Scientist: How does a small protein grip a helical surface where arginines and acidic groups lie among aromatic and small nonpolar side chains? That is the problem on GldC, a gliding motility protein from Bacteroidota.

The target sequence is MKKNSKITIQVGLDEGNVPETITWQSDDSPNGDKPNEARGMLLSFFDGEALETLKIDLWTKEMKVEEMDRFMFQTLRALADTYYRATQNAQLATDMQRFVHYFGEQTEIIPKTQG

The starting 94-residue minibinder is NALIFTGTFTFRATDKDSEGGSVYADVFVDAHYDSNGEYTHSIYIVYKGADGEVEDALLTIDAPDASEDALYEAVEEALEEMGLDPDDFEIEEL

Backbone model:
Amino acid sequence: MKKNSKITIQVGLDEGNVPETITWQSDDSPNGDKPNEARGMLLSFFDGEALETLKIDLWTKEMKVEEMDRFMFQTLRALADTYYRATQNAQLATDMQRFVHYFGEQTEIIPKTQG
Amino acid sequence: NALIFTGTFTFRATDKDSEGGSVYADVFVDAHYDSNGEYTHSIYIVYKGADGEVEDALLTIDAPDASEDALYEAVEEALEEMGLDPDDFEIEEL
Repeated sequence: MKKNSKITIQVGLDEGNVPETITWQSDDSPNGDKPNEARGMLLSFFDGEALETLKIDLWTKEMKVEEMDRFMFQTLRALADTYYRATQNAQLATDMQRFVHYFGEQTEIIPKTQG
Repeated sequence: NALIFTGTFTFRATDKDSEGGSVYADVFVDAHYDSNGEYTHSIYIVYKGADGEVEDALLTIDAPDASEDALYEAVEEALEEMGLDPDDFEIEEL
């Protein structure tokens, strides 16, 4: 192991234990060690012994539906790309991207035109 | 296997001469940054042509950074890869 790289996430909760703030920081990010604010996060951990994915998903109470649509759209885009980079399965990655394009049109993130 | 941080960006390139913007490409850029300080942009492009045909492609383009200029250049390269002239299009970030 060459070195450790630390990713830190802090979730601020209100008196009702609802997420109010999310900040994150990474030793190796392009922004250096500057803290970043977020309104949503989706974490996935693959347990190689159990062959199961554990998720930590939350968003702050200020998150709006339109922001959730955009967050989900961008997340789905990135998942399809990660799959392509990891497996080189261009056909399935393209199928995923085609669904995400449809998602973007249905949520009006991608404007539809006459044609 | 380096650590990868990804920013996602969405563009529409509309053919300047098309009626009502009926000829366009949607271009999705994932700007990857690894722990070695190197950027690679992954692109998915969907082109809708004048006869209603749809073509898509997955591309990888080397980039110096994820600046606005580098992202727009990646969109232009994606258009060129589809056989299109970027000068015919008006590019807008969505």

Colleague: Every structure and every shift in binding here is computed, not measured. At the outset, the binder has no reliably predicted position on the target.

Scientist: The first step puts glutamate in place of the binder's Thr10 and aspartate in place of Thr60. Is that predicted to strengthen or weaken binding?

Colleague: To strengthen it, and both changes enter the working design. A defined complex appears. Glu10, on the first strand, forms salt bridges with target Arg70 and Arg77, hydrogen-bonds to Gln74 and rests against Phe73. Asp60, on the fourth strand, only grazes target Tyr84. Charge pairing is a plausible explanation, though neither change is tested alone.

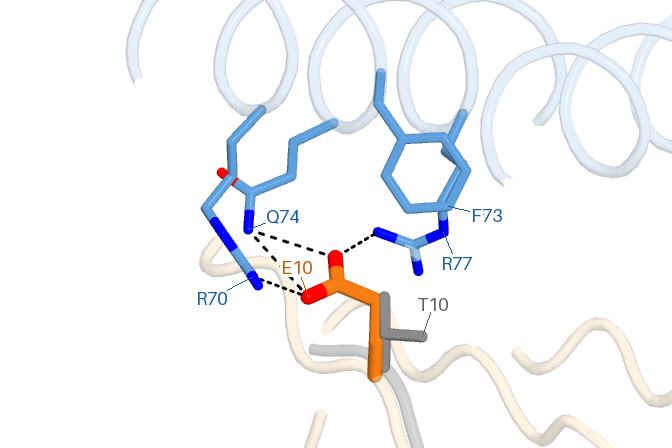
Glutamate in place of Thr10 near target Arg70, Phe73, Gln74 and Arg77, with the old side chain gray, the new one orange and target residues blue. These views use one predicted model apiece and draw its polar contacts as dashes; the text goes by what most predictions agree on, which may be fewer bonds.

Scientist: Is phenylalanine in place of Thr8 predicted to be better, worse or the same?

Colleague: Better, so it stays. On the first strand, threonine meets only target Gln74, while the ring also covers Arg77 and Ala78, probably burying more surface. The backbone of binder Phe9 gains a hydrogen bond to target Arg77, although Glu10 gives up target Phe73 and Gln74.

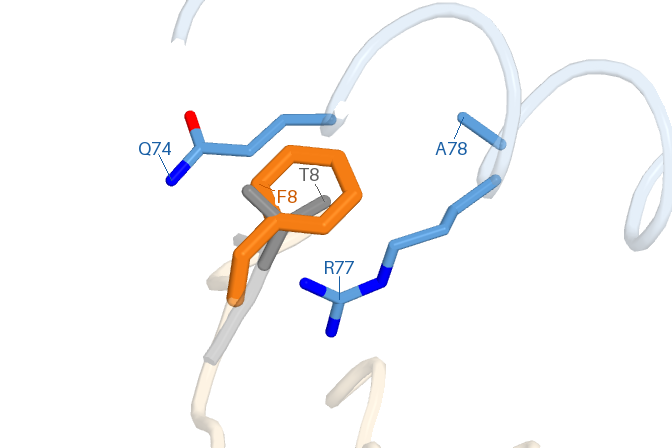
Phenylalanine in place of Thr8, with target Gln74, Arg77 and Ala78.

Scientist: How do methionine in place of Arg12 and tyrosine in place of Phe28 fare together?

Colleague: Far worse in the prediction, with no dependable complex left. Arg12, on the first strand, hydrogen-bonds to the backbone of target Pro111, which methionine's side chain cannot do. Phe28, on the second, nestles among target Phe73, Arg77, His101 and Ile110, where a hydroxyl may be hard to accommodate. Either change could be responsible.

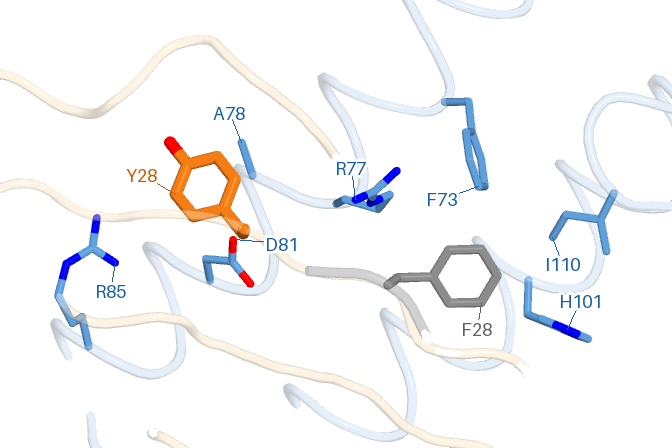
Tyrosine in place of Phe28, overlaid on the earlier pose, with target Phe73, Arg77, Ala78, Asp81, Arg85, His101 and Ile110.

Scientist: With tryptophan in place of Tyr44, would you expect a stronger or weaker binder?

Colleague: Much weaker, as modelled. Tyr44, on the third strand, lies against target Gln97 and Arg98, whereas the variant has no trustworthy placement. The larger double ring may not fit there.

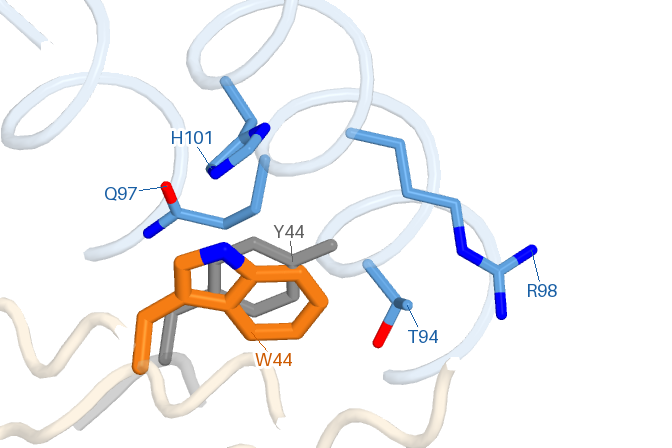
Tryptophan in place of Tyr44, with target Thr94, Gln97, Arg98 and His101.

Scientist: Does valine in place of Leu58 improve predicted binding, or is it a liability?

Colleague: It's a liability. From the fourth strand, leucine reaches target Ala93, Thr94 and Gln97. Valine keeps only Thr94, so it is probably too short to fill the space.

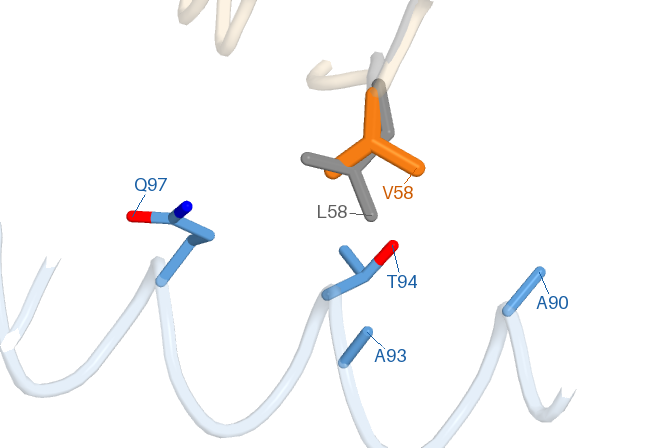
Valine in place of Leu58, with target Ala90, Ala93, Thr94 and Gln97.

Scientist: What is the predicted consequence of isoleucine in place of Tyr33?

Colleague: Improvement, and it carries forward. Either side chain, on the second strand, touches target Pro30, so the local contact explains little. Elsewhere, binder Glu10 regains target Phe73, and binder Asp26 settles against target His101 while nearing the similarly charged Glu105. The benefit may come from a small adjustment of the whole sheet.

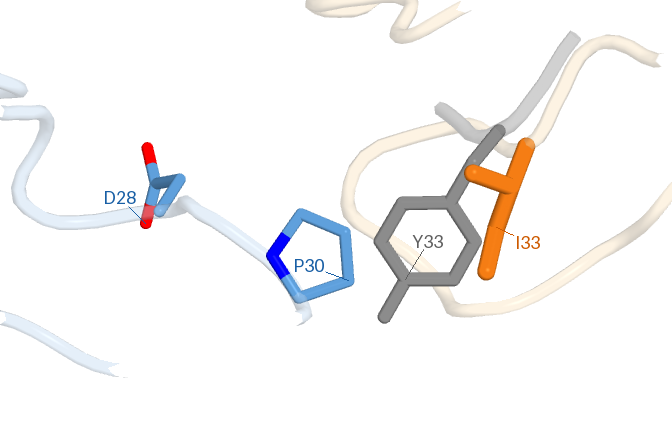
Isoleucine in place of Tyr33, with target Asp28 and Pro30.

Scientist: Is aspartate in place of Gly20 expected to strengthen or weaken binding?

Colleague: To strengthen it, and the working design takes it on. This loop position only brushes the target's tail, around Thr113, before and after. Farther away, binder Leu3 and Phe5 leave target Trp24 and Asp28 for the helix, Leu3 meeting Thr82 and Arg85, and Phe5 meeting Ala78. That seating may help, but how the loop would cause it is unclear.

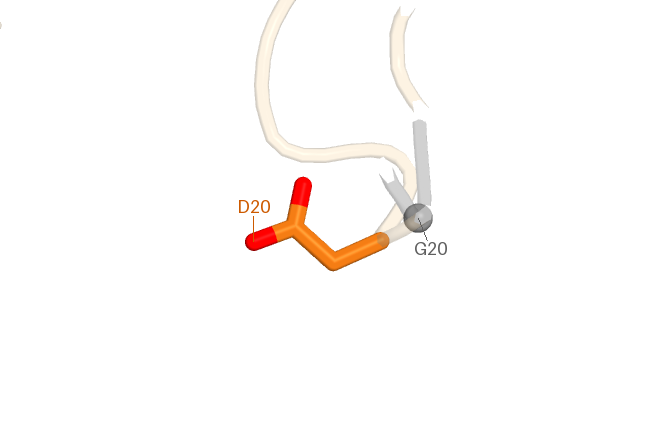
Aspartate in place of Gly20, with no target residue close enough to draw.

Scientist: Does asparagine in place of Ala2 come out better, worse or the same?

Colleague: Worse, by prediction. Neither residue holds a contact from this opening loop. However, binder Leu3 loses target Thr82, and Phe5 trades target Ala78 and Asp81 for Trp24, Ser29 and Pro30. The effect looks indirect.

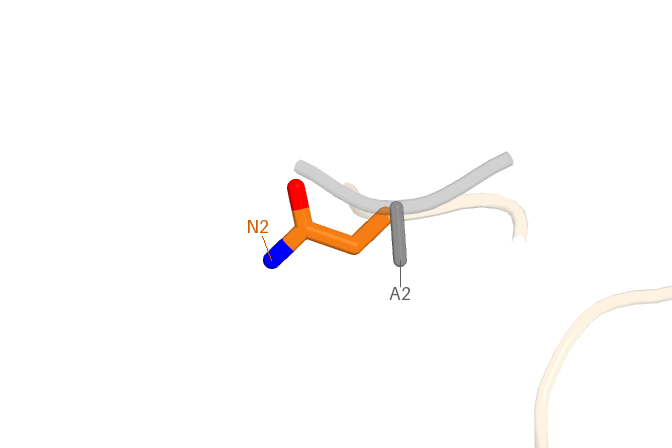
Asparagine in place of Ala2, with no target residue near enough to show.

Scientist: How does threonine in place of Ile4 fare against the working design?

Colleague: It is predicted to fare worse. This first-strand position has no lasting target contact either way, but its neighbours Leu3 and Phe5 slip from their helical contacts toward target Trp24, Ser26 and Asp28. Isoleucine's nonpolar bulk may help hold the strand in place.

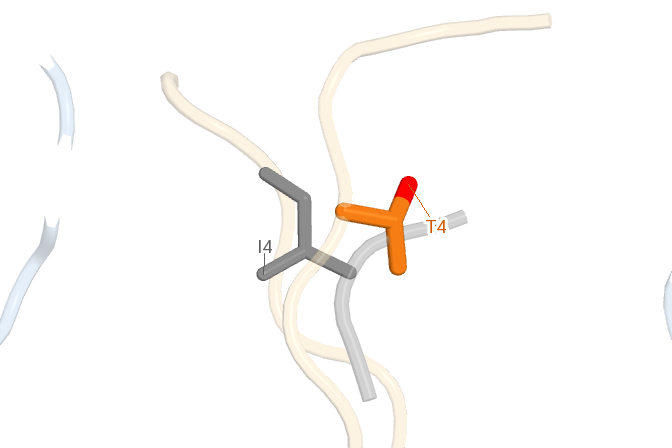
Threonine in place of Ile4, with no target residue within drawing range.

Scientist: Would serine in place of Asp65 give a stronger or weaker binder?

Colleague: A weaker one, computationally. Neither side chain engages the target from this loop. Again binder Leu3 and Phe5 let go of target Thr82, Arg85 and Ala78, though the contacts don't reveal why.

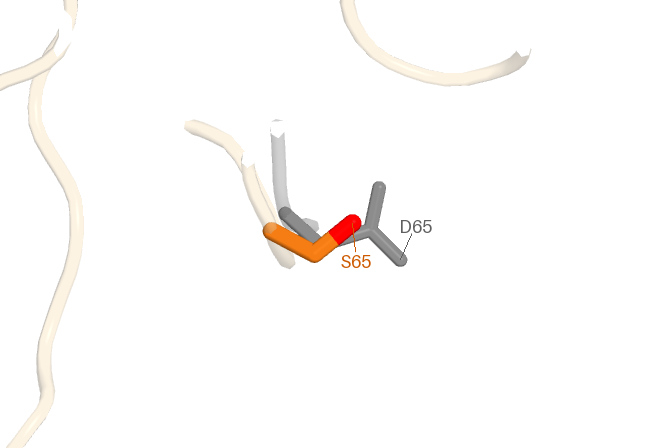
Serine in place of Asp65, with no target residue close enough to draw.

Scientist: Is glutamate in place of Ala70 a help or a liability?

Colleague: A large predicted liability. The position is in the binder's helix and makes no steady target contact in either form, yet Leu3 and Phe5 shift in much the same way. A longer, charged side chain might disturb the binder's own packing, but that is conjecture.

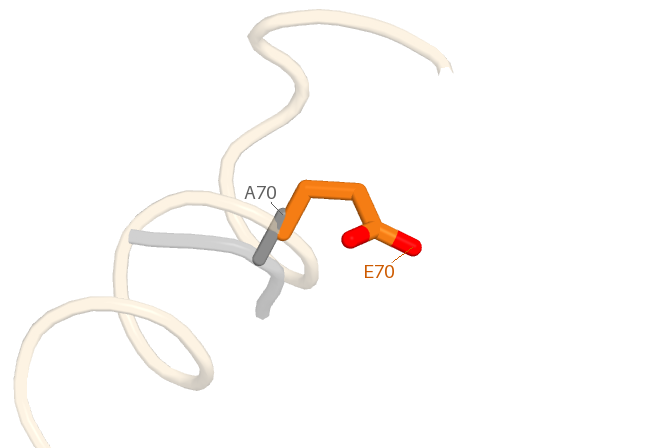
Glutamate in place of Ala70, with no target residue near enough to show.

Scientist: Briefly, what does arginine in place of Leu58 do to predicted binding?

Colleague: Essentially nothing, so leucine stays. Leucine now touches target Tyr84 as well as Ala93, Thr94 and Gln97. Arginine keeps all but Gln97 and adds a salt bridge to target Asp81, while binder Asp56 loses its packing against target Arg98. Gains and losses seem to cancel. Together with valine, this suggests that reach matters here.

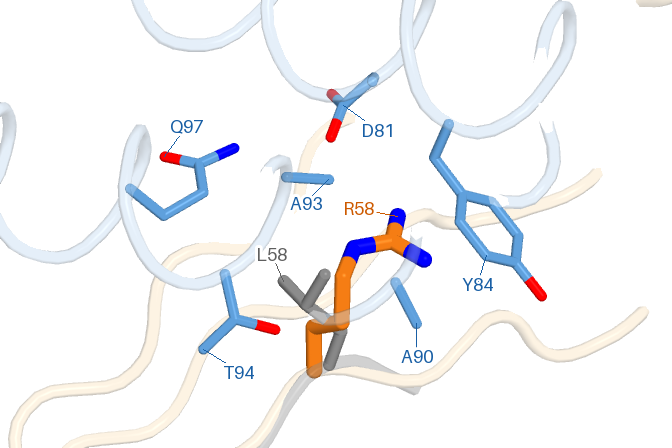
Arginine in place of Leu58, with target Asp81, Tyr84, Ala90, Ala93, Thr94 and Gln97.

Scientist: Does tyrosine in place of Phe9 strengthen or weaken the modelled binding?

Colleague: Neither; it stays about the same, and phenylalanine is retained. This first-strand residue hydrogen-bonds to target Arg77 through its backbone, which tyrosine does equally well.

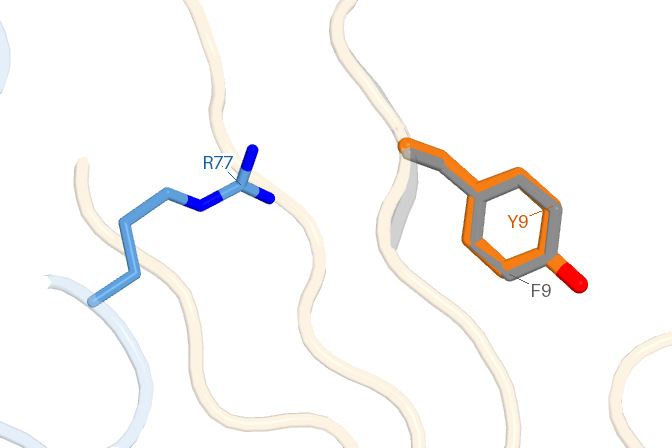
Tyrosine in place of Phe9, with target Arg77.

Scientist: Is tryptophan in place of Phe8 better, worse or the same?

Colleague: Far worse, as computed. Phenylalanine's fit against target Gln74, Arg77 and Ala78 gives way to an uncertain docking. Since phenylalanine beats both threonine and tryptophan, the spot seems to welcome a ring of limited size.

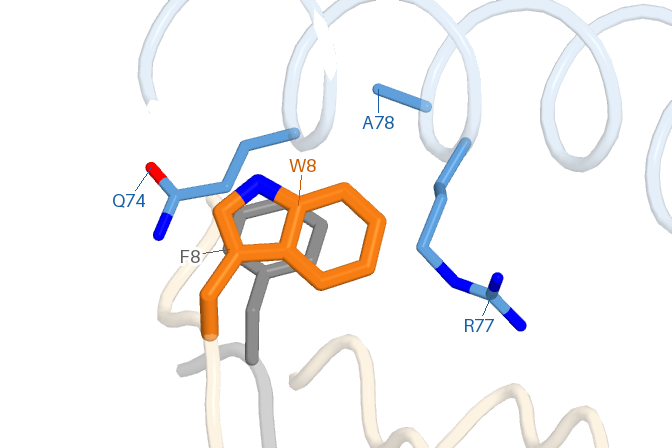
Tryptophan in place of Phe8, with target Gln74, Arg77 and Ala78.

Scientist: How do lysine in place of Gly7 and tyrosine in place of His32 fare?

Colleague: They are predicted to fare worse. Position 7, on the first strand, has no steady target contact either way. On the second strand, His32 merely skims target Arg85, while tyrosine leans on it and hydrogen-bonds to Asp81. But binder Leu3 and Phe5 lose target Thr82, Arg85 and Ala78. A new hydrogen bond need not mean a net gain, and the two changes cannot be separated.

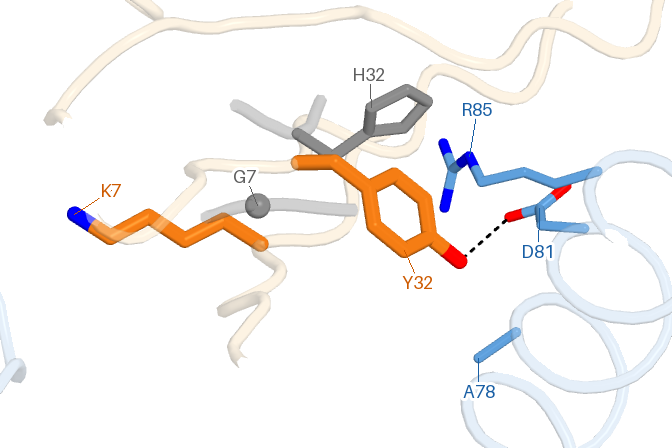
Tyrosine in place of His32 and lysine in place of Gly7, with target Ala78, Asp81 and Arg85.

Scientist: And tyrosine in place of both His32 and Ile33: stronger or weaker?

Colleague: Weaker, in the prediction. Tyr32 now only skims target Arg85, as histidine does, and position 33 has no firm contact with either side chain. Binder Asp60 gains a salt bridge to target Arg85, but Glu10, Ser42 and Asp56 lose packing against target Ile110, Asp81 and Arg98, respectively. Undoing the earlier isoleucine change may contribute, though this step doesn't isolate it.

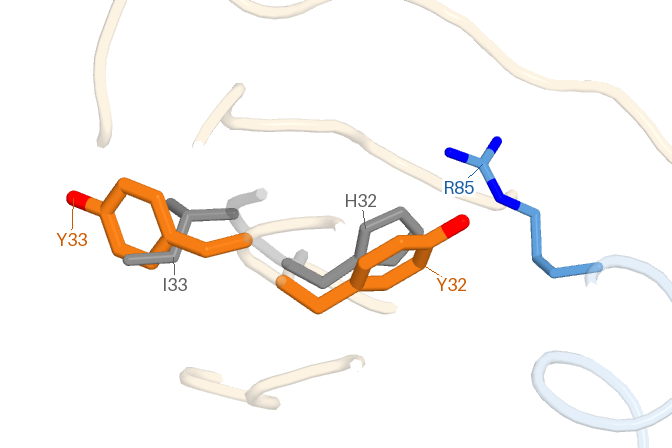
Tyrosine in place of His32 and Ile33, with target Arg85.

Scientist: Do tryptophan in place of Phe8 and histidine in place of Phe28 improve binding, or are they a liability?

Colleague: A severe predicted liability, leaving no credible arrangement. Phe8 covers target Gln74, Arg77 and Ala78, and Phe28 sits among target Phe73, Arg77, Val100, His101 and Ile110. Polar histidine may suit that largely nonpolar patch poorly, but Trp8 is already very damaging alone, so histidine's share is unknown.

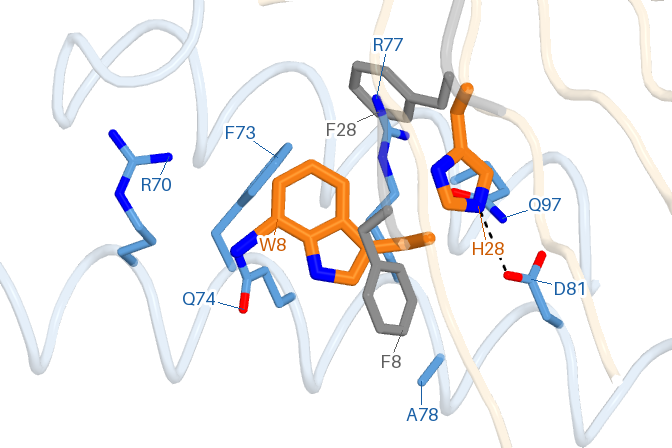
Histidine in place of Phe28 and tryptophan in place of Phe8, with target Arg70, Phe73, Gln74, Arg77, Ala78, Asp81 and Gln97.

Scientist: In short, what is the predicted consequence of serine in place of Asp30?

Colleague: A steep decline. Asp30, on the second strand, forms a salt bridge with target Arg77 despite lying near the negative Asp81. Serine hydrogen-bonds to both and removes that repulsion, but the salt bridge goes, and binder Leu3 and Phe5 lose target Thr82, Arg85 and Ala78. The charge pairing appears to be worth more than the repulsion costs.

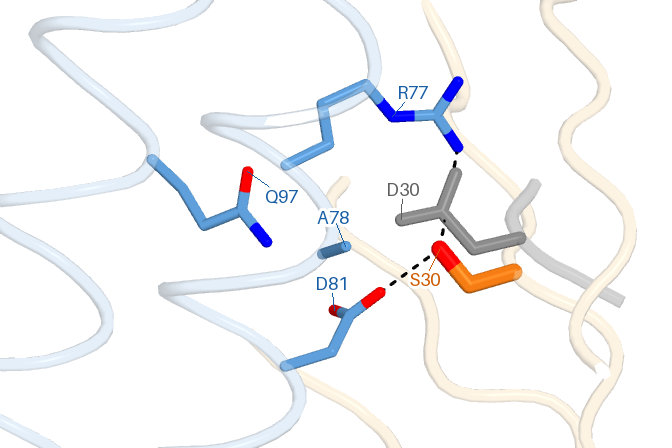
Serine in place of Asp30, with target Arg77, Ala78, Asp81 and Gln97.

Scientist: Which design comes out best overall?

Colleague: The one carrying Phe8, Glu10, Asp20, Ile33 and Asp60. It is predicted to bind far better than the start, with a confidently modelled interface.

Its sequence is NALIFTGFFEFRATDKDSEDGSVYADVFVDAHIDSNGEYTHSIYIVYKGADGEVEDALLDIDAPDASEDALYEAVEEALEEMGLDPDDFEIEEL

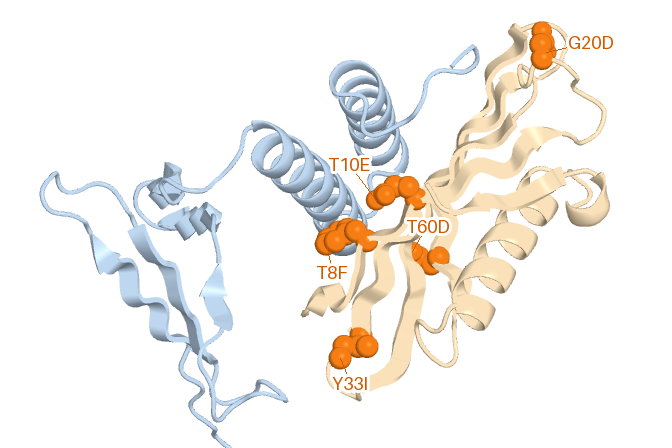
The final complex, with the target pale blue, the binder pale orange and side chains that differ from the start as orange spheres.

Scientist: So what does this target want from a binder?

Colleague: The predictions favor a sheet laid across its helices, centred on target Arg77. That arginine pairs with acidic side chains at binder positions 10 and 30, hydrogen-bonds to the backbone at 9, and is flanked by phenylalanines at 8 and 28. Glu10 also pairs with target Arg70.

Beyond that centre, they favor tyrosine at 44 against target Gln97 and Arg98, and a side chain with leucine's reach at 58. Binder Arg12 hydrogen-bonds to the backbone of target Pro111, and Lys48 and Asp56 pair with target Glu105 and Arg98, though none of these is tested alone. Nonpolar Leu3 and Phe5 seem best seated on the helix bearing target Ala78, Thr82 and Arg85.

The predictions argue against tryptophan at 8 or 44, valine at 58 and serine at 30, and, less certainly, against more polar rings at 28. They also favor keeping Ala2, Ile4, Asp65 and especially Ala70, since changes without any steady target contact can still weaken the modelled binding.